Student: The target is the ribonuclease E inhibitor RraB from Pyxidicoccus, possibly just one domain of it: MSGKAGSDSTPAVVAEALALRELLQSTANPSTPHCFQHYLYFPSRDVGTAVAQQLQARGFTVESRLGADGVNWLVLASHHLPLEPRIVEAARSSLEQLAREHGGEYDGWEAAPVTE

The starting binder is a nanobody: QVQLVESGGGLVQAGGSLRLSCAASGRTSSIYNMGWFRQAPGKEREFVAAIRWSGGSTYYADSVKGRFTISRDNAKNTVYLQMNSLKPEDTAVYYCAAASLFKPIRSPRAYDYWGQGTQVTVSS

Here is the predicted structure of the unmutated complex.
């Protein structure tokens, strides 16, 4: 049962659940895996590059570049997930932790159906 | 569908202040992030400031930190950008943007809805 996530319904958990519900309602292919792009930001190119290499080794497709704020380094990591709340939450939580461990920040995800 | 209307742009002398407003209407219950971007002639659109609707965390481009403040009025579905200590390099068209649902906050590609823009001109 879980009308809430843990004892403190964090804004990210609630917002993510709403986003998945909306995506399930609007996508042409709700039963297929989706390509999730995760946005991670780091305080330097060196740190961002090291994390990008780690994520590539874990099977993510990764882009690495200066972020839109002109200061922080963006690591954009993509992989395929089903539109299942617990699976998406686990992926987000893992990447949030990875970002924090390297002095960075997880900024969110976008998703689109996998194309051939 | 979300519509965004900016207001508050204009001409101001360097060192002055200006306050931009952006009112959201339509399907506003799904707004997750709102922010401001700007584009000067001949340059790419750049991130200025944004706020996560839930929790209220704020984010700023380095070039505006300490001078600009983003805030919101949840009852009016409106965000404000208070711009102090304005410089000529702040001259640009300022765009309000909103992202529905869980989305990254600092990337323009993550924003689904955009206003038509309001001109800010800072004279020396």
């Amino acid at each position: 049962m879980s009308g809430k996530a843990g004892s403190d319904s964090t804004p990210a958990v609630v917002a993510e659940a709403l986003a998945l519900r909306e995506l399930l309602q609007s996508t042409a292919n709700p039963s297929t895996p989706h390509c999730f792009q995760h946005y991670l930001y780091f305080p330097s190119r060196d740190v961002g590059t090291a994390v990008a290499q780690q994520l590539q080794a874990r099977g993510f497709t990764v882009e690495s570049r200066l972020g839109a704020d002109g200061v922080n380094w963006l690591v954009l990591a993509s992989h395929h997930l089903p539109l299942e709340p617990r699976i998406v939450e686990a992926a987000r939580s893992s990447l949030e932790q990875l970002a924090r461990e390297h002095g960075g920040e997880y900024d969110g995800w976008e998703a689109a159906p996998v194309t051939e | 569908q979300v519509q965004l209307v900016e207001s508050g742009g204009g001409l101001v002398q360097a060192g002055g202040s200006l306050r931009l407003s952006c009112a959201a209407s339509g399907r506003t219950s799904s707004i997750y992030n709102m922010g401001w971007f700007r584009q000067a002639p001949g340059k790419e659109r750049e991130f200025v400031a944004a706020i996560r609707w839930s929790g209220g965390s704020t984010y700023y481009a380095d070039s505006v930190k300490g001078r600009f403040t983003i805030s919101r009025d949840n009852a009016k579905n409106t965000v404000y950008l208070q711009m102090n200590s304005l410089k000529p390099e702040d001259t640009a068209v300022y765009y309000c943007a909103a992202a529905s649902l869980f989305k990254p906050i600092r990337s323009p590609r993550a924003y689904d809805y955009w206003g038509q823009g309001t001109q800010v001109t800072v004279s020396s």

Where do they meet?

Tutor: The target offers a helix carrying Pro11, Ala12, Ala15, Glu16 and Ala19, strands carrying Tyr39, Tyr41 and Glu105 through Glu110, and a loop around Asp69. The nanobody meets them mainly with its CDR3 loop, alongside CDR1, CDR2 and some framework. Numbering is sequential along each chain rather than by an antibody scheme, and all edits are in the binder. Every structure and binding effect here is computed, not measured.

Student: Does Tyr32Trp weaken or strengthen predicted binding?

Tutor: It strengthens it, and this mutant becomes the best design so far. In CDR1, Tyr32 rests against the target's Ala15, whereas the larger tryptophan makes no lasting contact. The binder's Leu101 moves from target Ala19 to Ala15, its Ser54 reaches target Pro11, and its Phe102 gains a backbone hydrogen bond with target Trp109. The benefit may therefore be indirect, through how the loops settle.

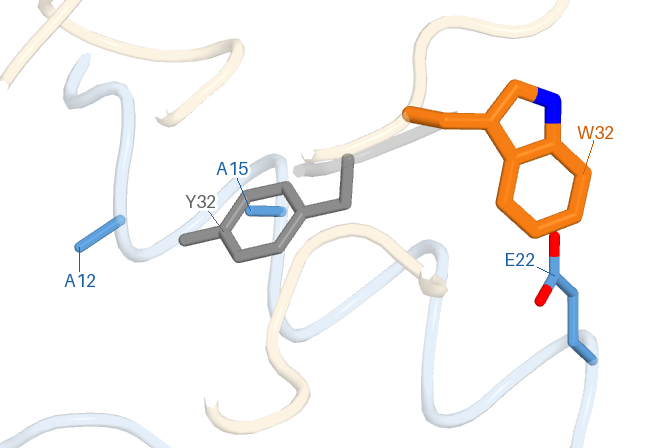
Tyr32Trp near target Ala12, Ala15 and Glu22, with the old side chain gray, the new one orange and target residues blue. The close-ups each come from a single predicted structure, whose polar contacts are dashed; the text follows the consensus of the predictions, so the two can differ.

Student: With Trp32 kept, what is your verdict on Trp32Ile/Arg106Asn: a help, a hindrance or neither?

Tutor: A large predicted hindrance, with no reliable placement of the binder. Trp32 has no steady contact to lose, but Arg106 in CDR3 lies against target Tyr41 and forms salt bridges with target Glu105 and Asp107. Neutral asparagine cannot form those, though this pair doesn't separate the two edits.

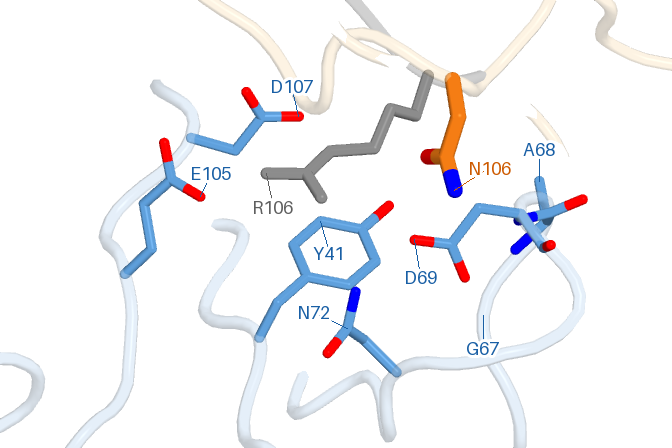
Arg106Asn, overlaid on the earlier pose, near target Tyr41, Asp69, Glu105 and Asp107.

Student: Up, down or flat: predicted binding after Ile105Leu?

Tutor: Far down, and the binder's position becomes uncertain. This CDR3 isoleucine hydrogen-bonds to target Asp107 through its backbone, which leucine could also do. The contacts don't explain why moving a side-chain branch costs so much.

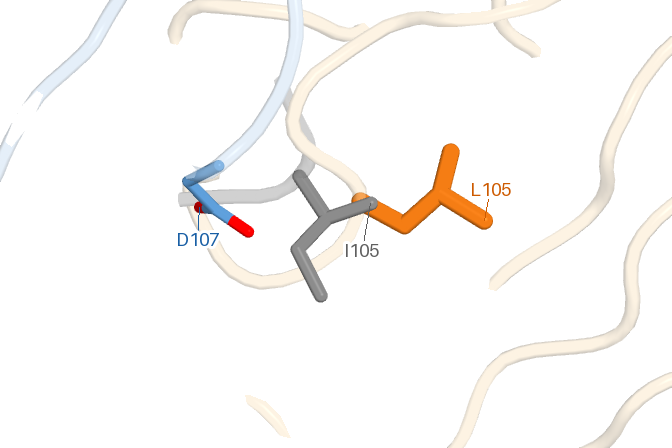
Ile105Leu beside target Asp107.

Student: Is Tyr59Gly/Ser107Tyr expected to weaken or strengthen binding?

Tutor: To weaken it. Tyr59 in CDR2 lies against target Glu105 and hydrogen-bonds to it, and glycine does neither. In CDR3, Ser107 only grazes target Tyr39, while the new tyrosine packs against target Tyr39 and Leu74 and hydrogen-bonds to Arg65. Those gains may fail to repay the losses, which include the binder's Asp62 leaving target Val71.

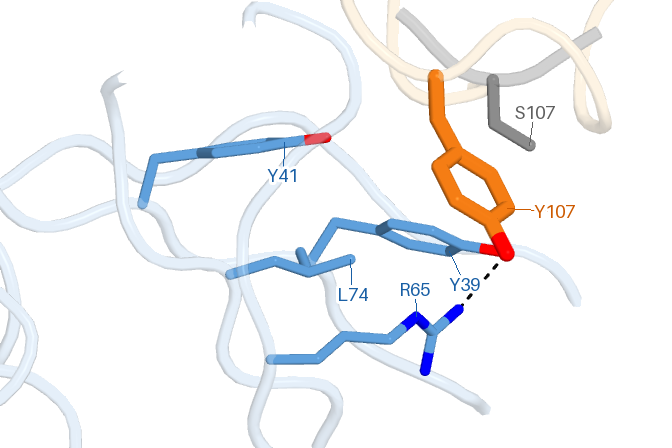
Ser107Tyr among target Tyr39, Tyr41, Arg65 and Leu74.

Student: Would Ile105Lys/Arg109Phe help, hinder or do neither?

Tutor: It hinders greatly in the prediction, leaving no trustworthy arrangement. Lysine puts a charge where Ile105 bonds through its backbone to target Asp107. Further along CDR3, phenylalanine cannot make Arg109's hydrogen bonds to target Gln37 and Tyr39. Either edit could be responsible.

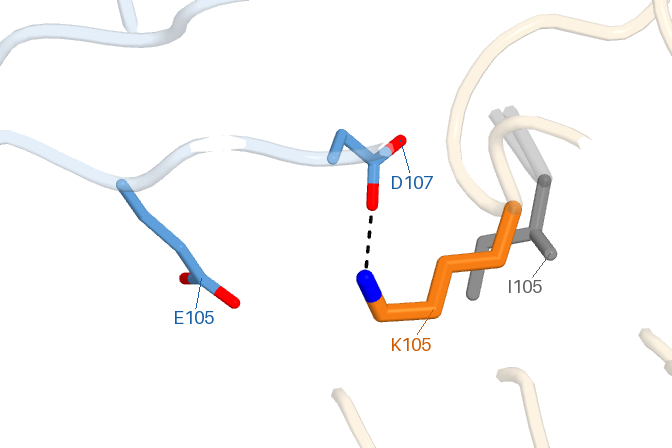
Ile105Lys near target Glu105 and Asp107.

Student: After Tyr59Phe, is modelled binding up, down or flat?

Tutor: Sharply down, with no dependable fit. Phenylalanine keeps the ring but lacks the hydroxyl, which suggests that the hydrogen bond to target Glu105 matters and the ring alone is insufficient.

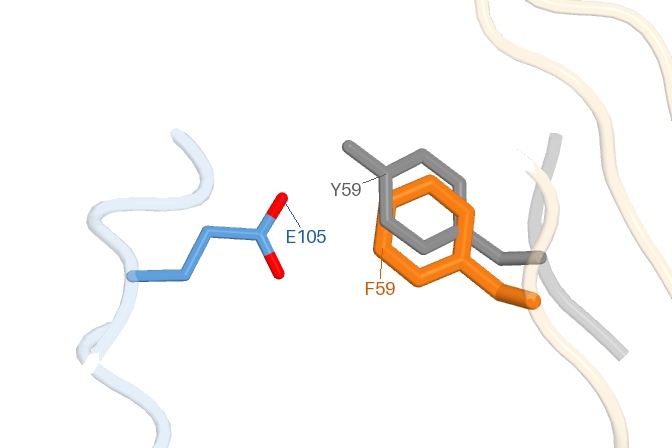
Tyr59Phe beside target Glu105.

Student: Does Arg52Ser/Phe102Glu weaken or strengthen computed binding?

Tutor: It weakens it greatly, and the binder finds no convincing position. Arg52 in CDR2 makes a salt bridge to target Asp107 and a hydrogen bond to that residue's backbone. Phe102 in CDR3 nestles between the target's helix and strand, touching Ala12, Ala15, Glu16 and Trp109, among others. Removing a positive charge and adding a negative one both seem ill suited to this acidic surface.

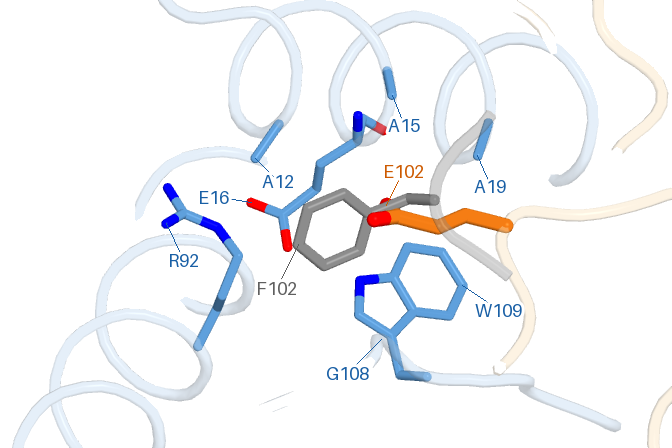
Phe102Glu among target Ala12, Ala15, Glu16, Arg92 and Trp109.

Student: And your verdict on Lys103Tyr?

Tutor: A major predicted hindrance, with the docking left unresolved. Lys103 in CDR3 only brushes target Asp107, Gly108 and Trp109, so its contacts explain little. Its charge or its effect on loop shape might matter.

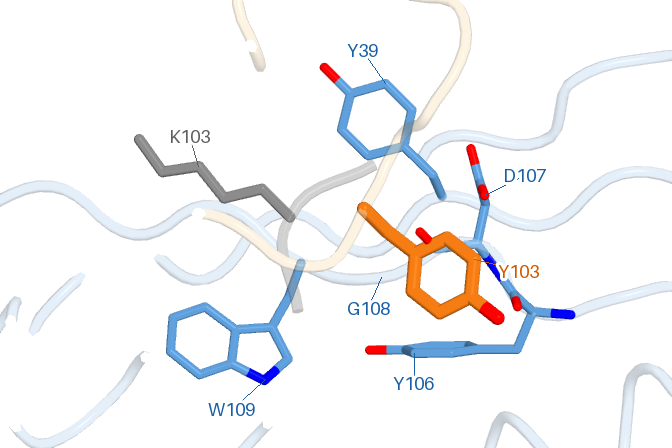
Lys103Tyr, overlaid on the earlier pose, near target Tyr39, Asp107, Gly108 and Trp109.

Student: Up, down or flat for Arg106Asn alone?

Tutor: Predicted binding goes far down. The binder shifts, and asparagine touches target Tyr41 and Asp69 and hydrogen-bonds with both. But the salt bridges to target Glu105 and Asp107 are gone, as is the bond from the binder's Arg52 to the backbone of Asp107. New hydrogen bonds apparently cannot replace a long, positive side chain among these acids.

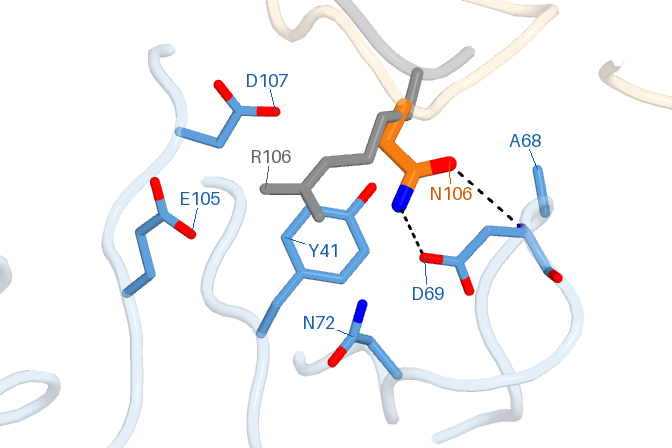
Arg106Asn near target Tyr41, Asp69, Glu105 and Asp107.

Student: Does Tyr59Ser/Pro104Ala weaken or strengthen binding in the model?

Tutor: It weakens it severely, and no clear binding mode emerges. Serine has a hydroxyl but is probably too short to reach target Glu105 as tyrosine does. Pro104 in CDR3 sits against target Tyr39 and the strand from Asp107 to Glu110, and alanine offers less surface and less rigidity. Their shares of the loss are unknown.

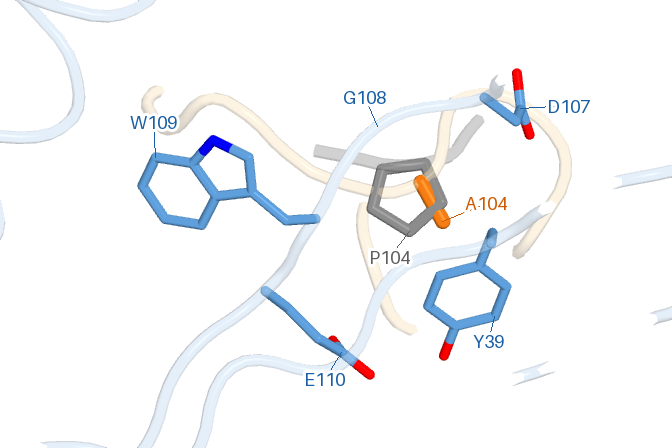
Pro104Ala against target Tyr39 and Asp107 through Glu110.

Student: Is Phe102Leu/Pro104Trp a help, a hindrance or neither?

Tutor: A big hindrance by prediction, with no secure placement. Leucine takes away the flat ring between the target's helix and Trp109, while tryptophan adds bulk where proline fits close to the strand. Both remain hydrophobic, so shape may matter more than greasiness here.

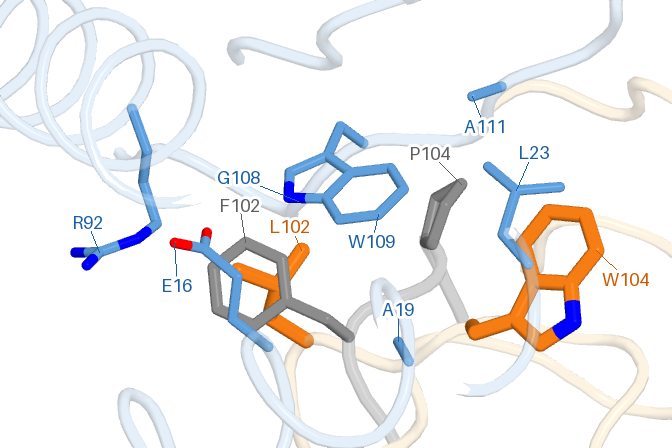
Phe102Leu/Pro104Trp near target Glu16, Ala19, Arg92, Gly108 and Trp109.

Student: Where does Tyr59Asp send expected binding: up, down or flat?

Tutor: Far down, and the complex is too uncertain to read. A hydrogen-bond donor to target Glu105 gives way to a short, negative side chain, which would probably repel that glutamate.

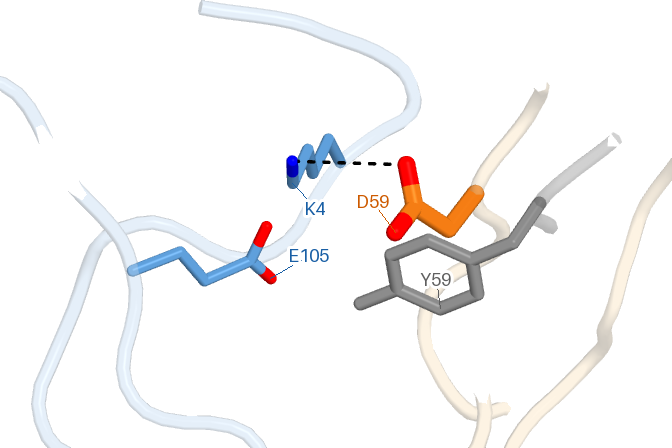
Tyr59Asp with target Lys4 and Glu105.

Student: Does Ser54Asn/Pro104Ile weaken or strengthen predicted binding?

Tutor: It weakens it greatly, without a credible docked structure. Ser54 in CDR2 touches target Pro11, and asparagine needs more room. Isoleucine replaces the compact proline ring on the target's strand. Each mutant lacking Pro104 fares badly, which points to the proline, but each also carries another edit.

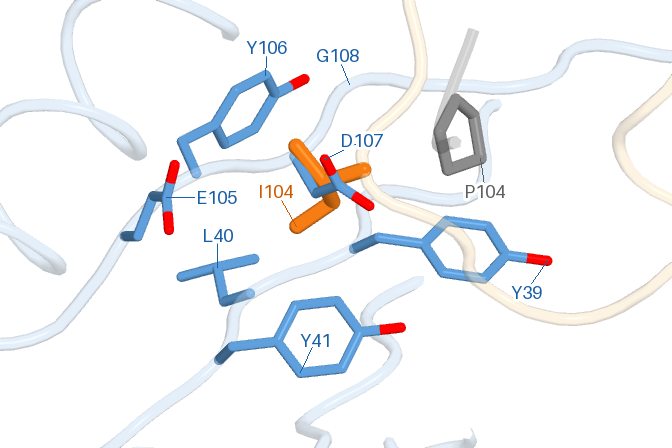
Pro104Ile, overlaid on the earlier pose, near target Tyr39, Tyr41, Asp107 and Gly108.

Student: What is the verdict on Phe102His/Ile105Leu?

Tutor: A large predicted help, and both edits join Trp32 in the best design so far. Histidine keeps the backbone bond with target Trp109 and touches target Glu16, Ala19 and Trp109, giving up several of phenylalanine's contacts. Leucine keeps the backbone bond to target Asp107. The binder's Leu101 reaches target Pro11 and its Ala110 reaches target Glu110, although its Ser54 leaves Pro11.

Student: But Ile105Leu does badly alone. Does histidine get the credit?

Tutor: A smaller, polar ring may suit the neighborhood of target Glu16 and let the loop reseat. Phe102His never appears alone, though, so the gain belongs to the pair. An edit's effect can depend on its neighbors.

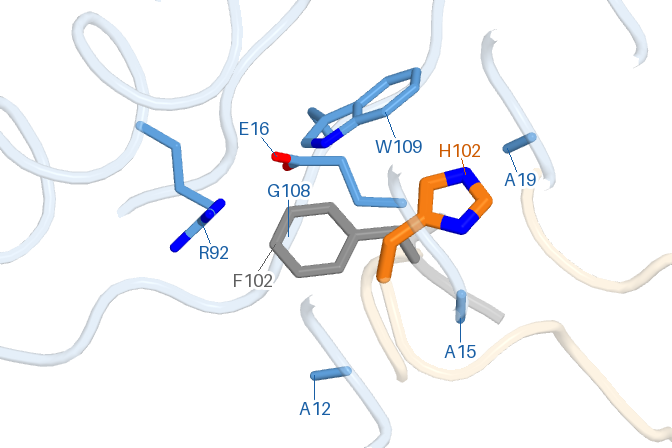
Phe102His among target Ala15, Glu16, Ala19 and Trp109.

Student: From that design, is computed binding up, down or flat after Ser100Ala/Arg106Gly?

Tutor: Steeply down, with no settled orientation. Ser100 in CDR3 scarcely meets target Ala15, whereas Arg106 now forms salt bridges with target Asp69, Glu105 and Asp107. Glycine removes that side chain and loosens the loop. It is the likelier cause, given Arg106Asn, though it isn't isolated.

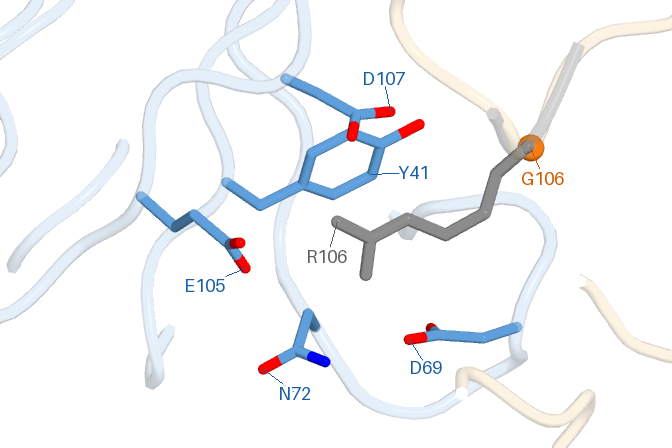
Arg106Gly, overlaid on the earlier pose, near target Tyr41, Asp69, Glu105 and Asp107.

Student: Should we expect Arg52Pro to weaken or strengthen binding?

Tutor: To weaken it greatly, and the model cannot place the binder with confidence. Arg52 here pairs with both Glu105 and Asp107 of the target. Proline has no charge to offer them and may also distort CDR2.

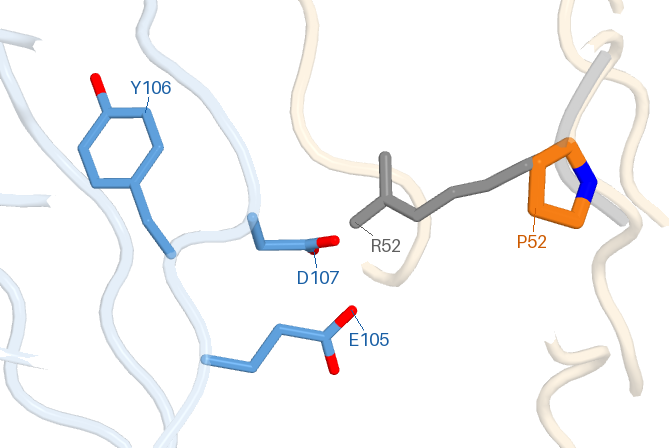
Arg52Pro, overlaid on the earlier pose, near target Glu105, Tyr106 and Asp107.

Student: Does Leu101Ser help, hinder or do neither?

Tutor: Neither, really: predicted binding is about the same, so leucine stays. In CDR3 it covers target Pro11, Ala12 and Ala15, which serine only skims. The binder's Ser54 regains target Pro11 and its His102 reaches target Ala15, while contacts with target Tyr39 and Glu110 thin out. Leucine's packing on the helix seems dispensable, perhaps because other residues compensate.

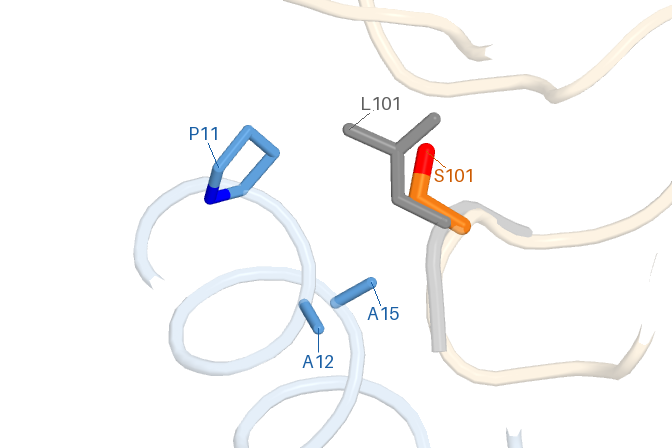
Leu101Ser beside target Pro11, Ala12 and Ala15.

Student: Up, down or flat in the prediction after Tyr59Met?

Tutor: Far down. Methionine touches target Asp107 and loses tyrosine's hold on Glu105. The binder's framework also suffers: Phe47 leaves target Ala68 and Asp69, and Asp62 loses a backbone bond with Asp69. Tyrosine may thus help seat that whole side. Why the glycine mutant, with its added Tyr107, loses less than the other replacements is unclear.

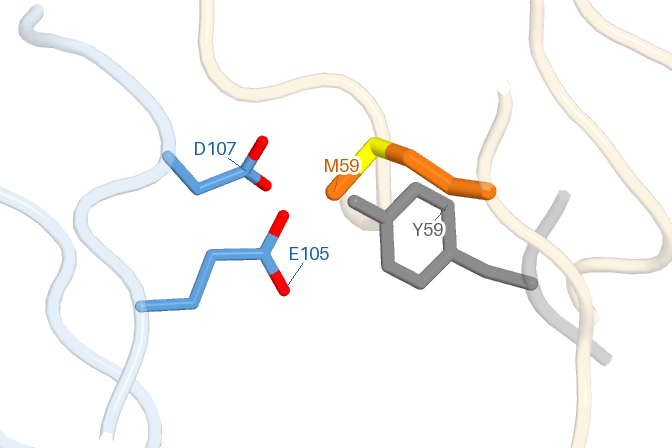
Tyr59Met near target Glu105 and Asp107.

Student: Does Arg52His/His102Lys weaken or strengthen modelled binding?

Tutor: It weakens it severely, leaving the binder's placement in doubt. Histidine is shorter than arginine and mostly neutral, so it is a poor partner for target Glu105 and Asp107. Lysine might pair with target Glu16, but it has no ring to lay against Trp109. Either change could account for the result.

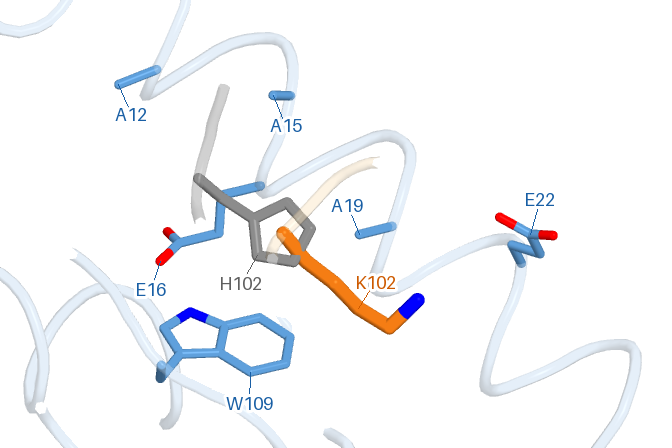
His102Lys near target Ala15, Glu16, Ala19, Glu22 and Trp109.

Student: Which design is best overall?

Tutor: The one carrying Tyr32Trp/Phe102His/Ile105Leu, which has a confidently modelled interface and is predicted to bind far better than the start: QVQLVESGGGLVQAGGSLRLSCAASGRTSSIWNMGWFRQAPGKEREFVAAIRWSGGSTYYADSVKGRFTISRDNAKNTVYLQMNSLKPEDTAVYYCAAASLHKPLRSPRAYDYWGQGTQVTVSS

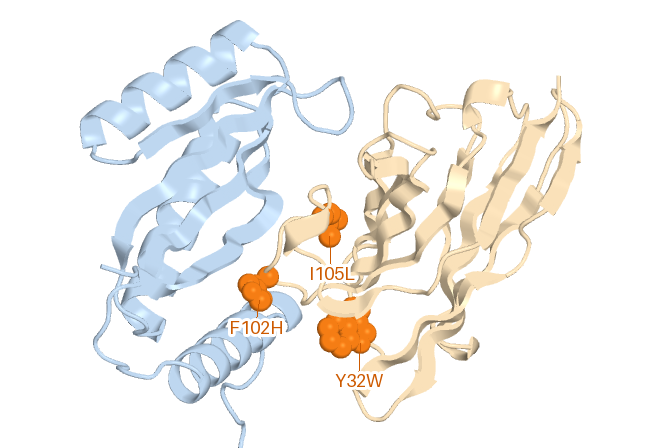
The final complex, with the target pale blue, the binder pale orange and the side chains that differ from the start as orange spheres.

Student: So what does this target want from a binder?

Tutor: The predictions favor arginines at binder positions 52 and 106, facing the target's acidic Glu105 and Asp107, with Arg106 also reaching Asp69. They favor tyrosine at 59, with the length and hydroxyl to bond to target Glu105.

Along the target's strand, they favor backbone hydrogen bonds from binder positions 102 and 105, with a compact proline at 104, although that proline is only ever changed alongside another edit. The preferred pairing is histidine at 102 with leucine at 105. Tryptophan at 32 and lysine at 103 are favored despite little direct contact, while 101 tolerates serine.

They argue against stripping positive charge from the arginine positions, putting an acid opposite the target's acids, replacing Tyr59 even with phenylalanine, and making Ile105Leu while Phe102 remains.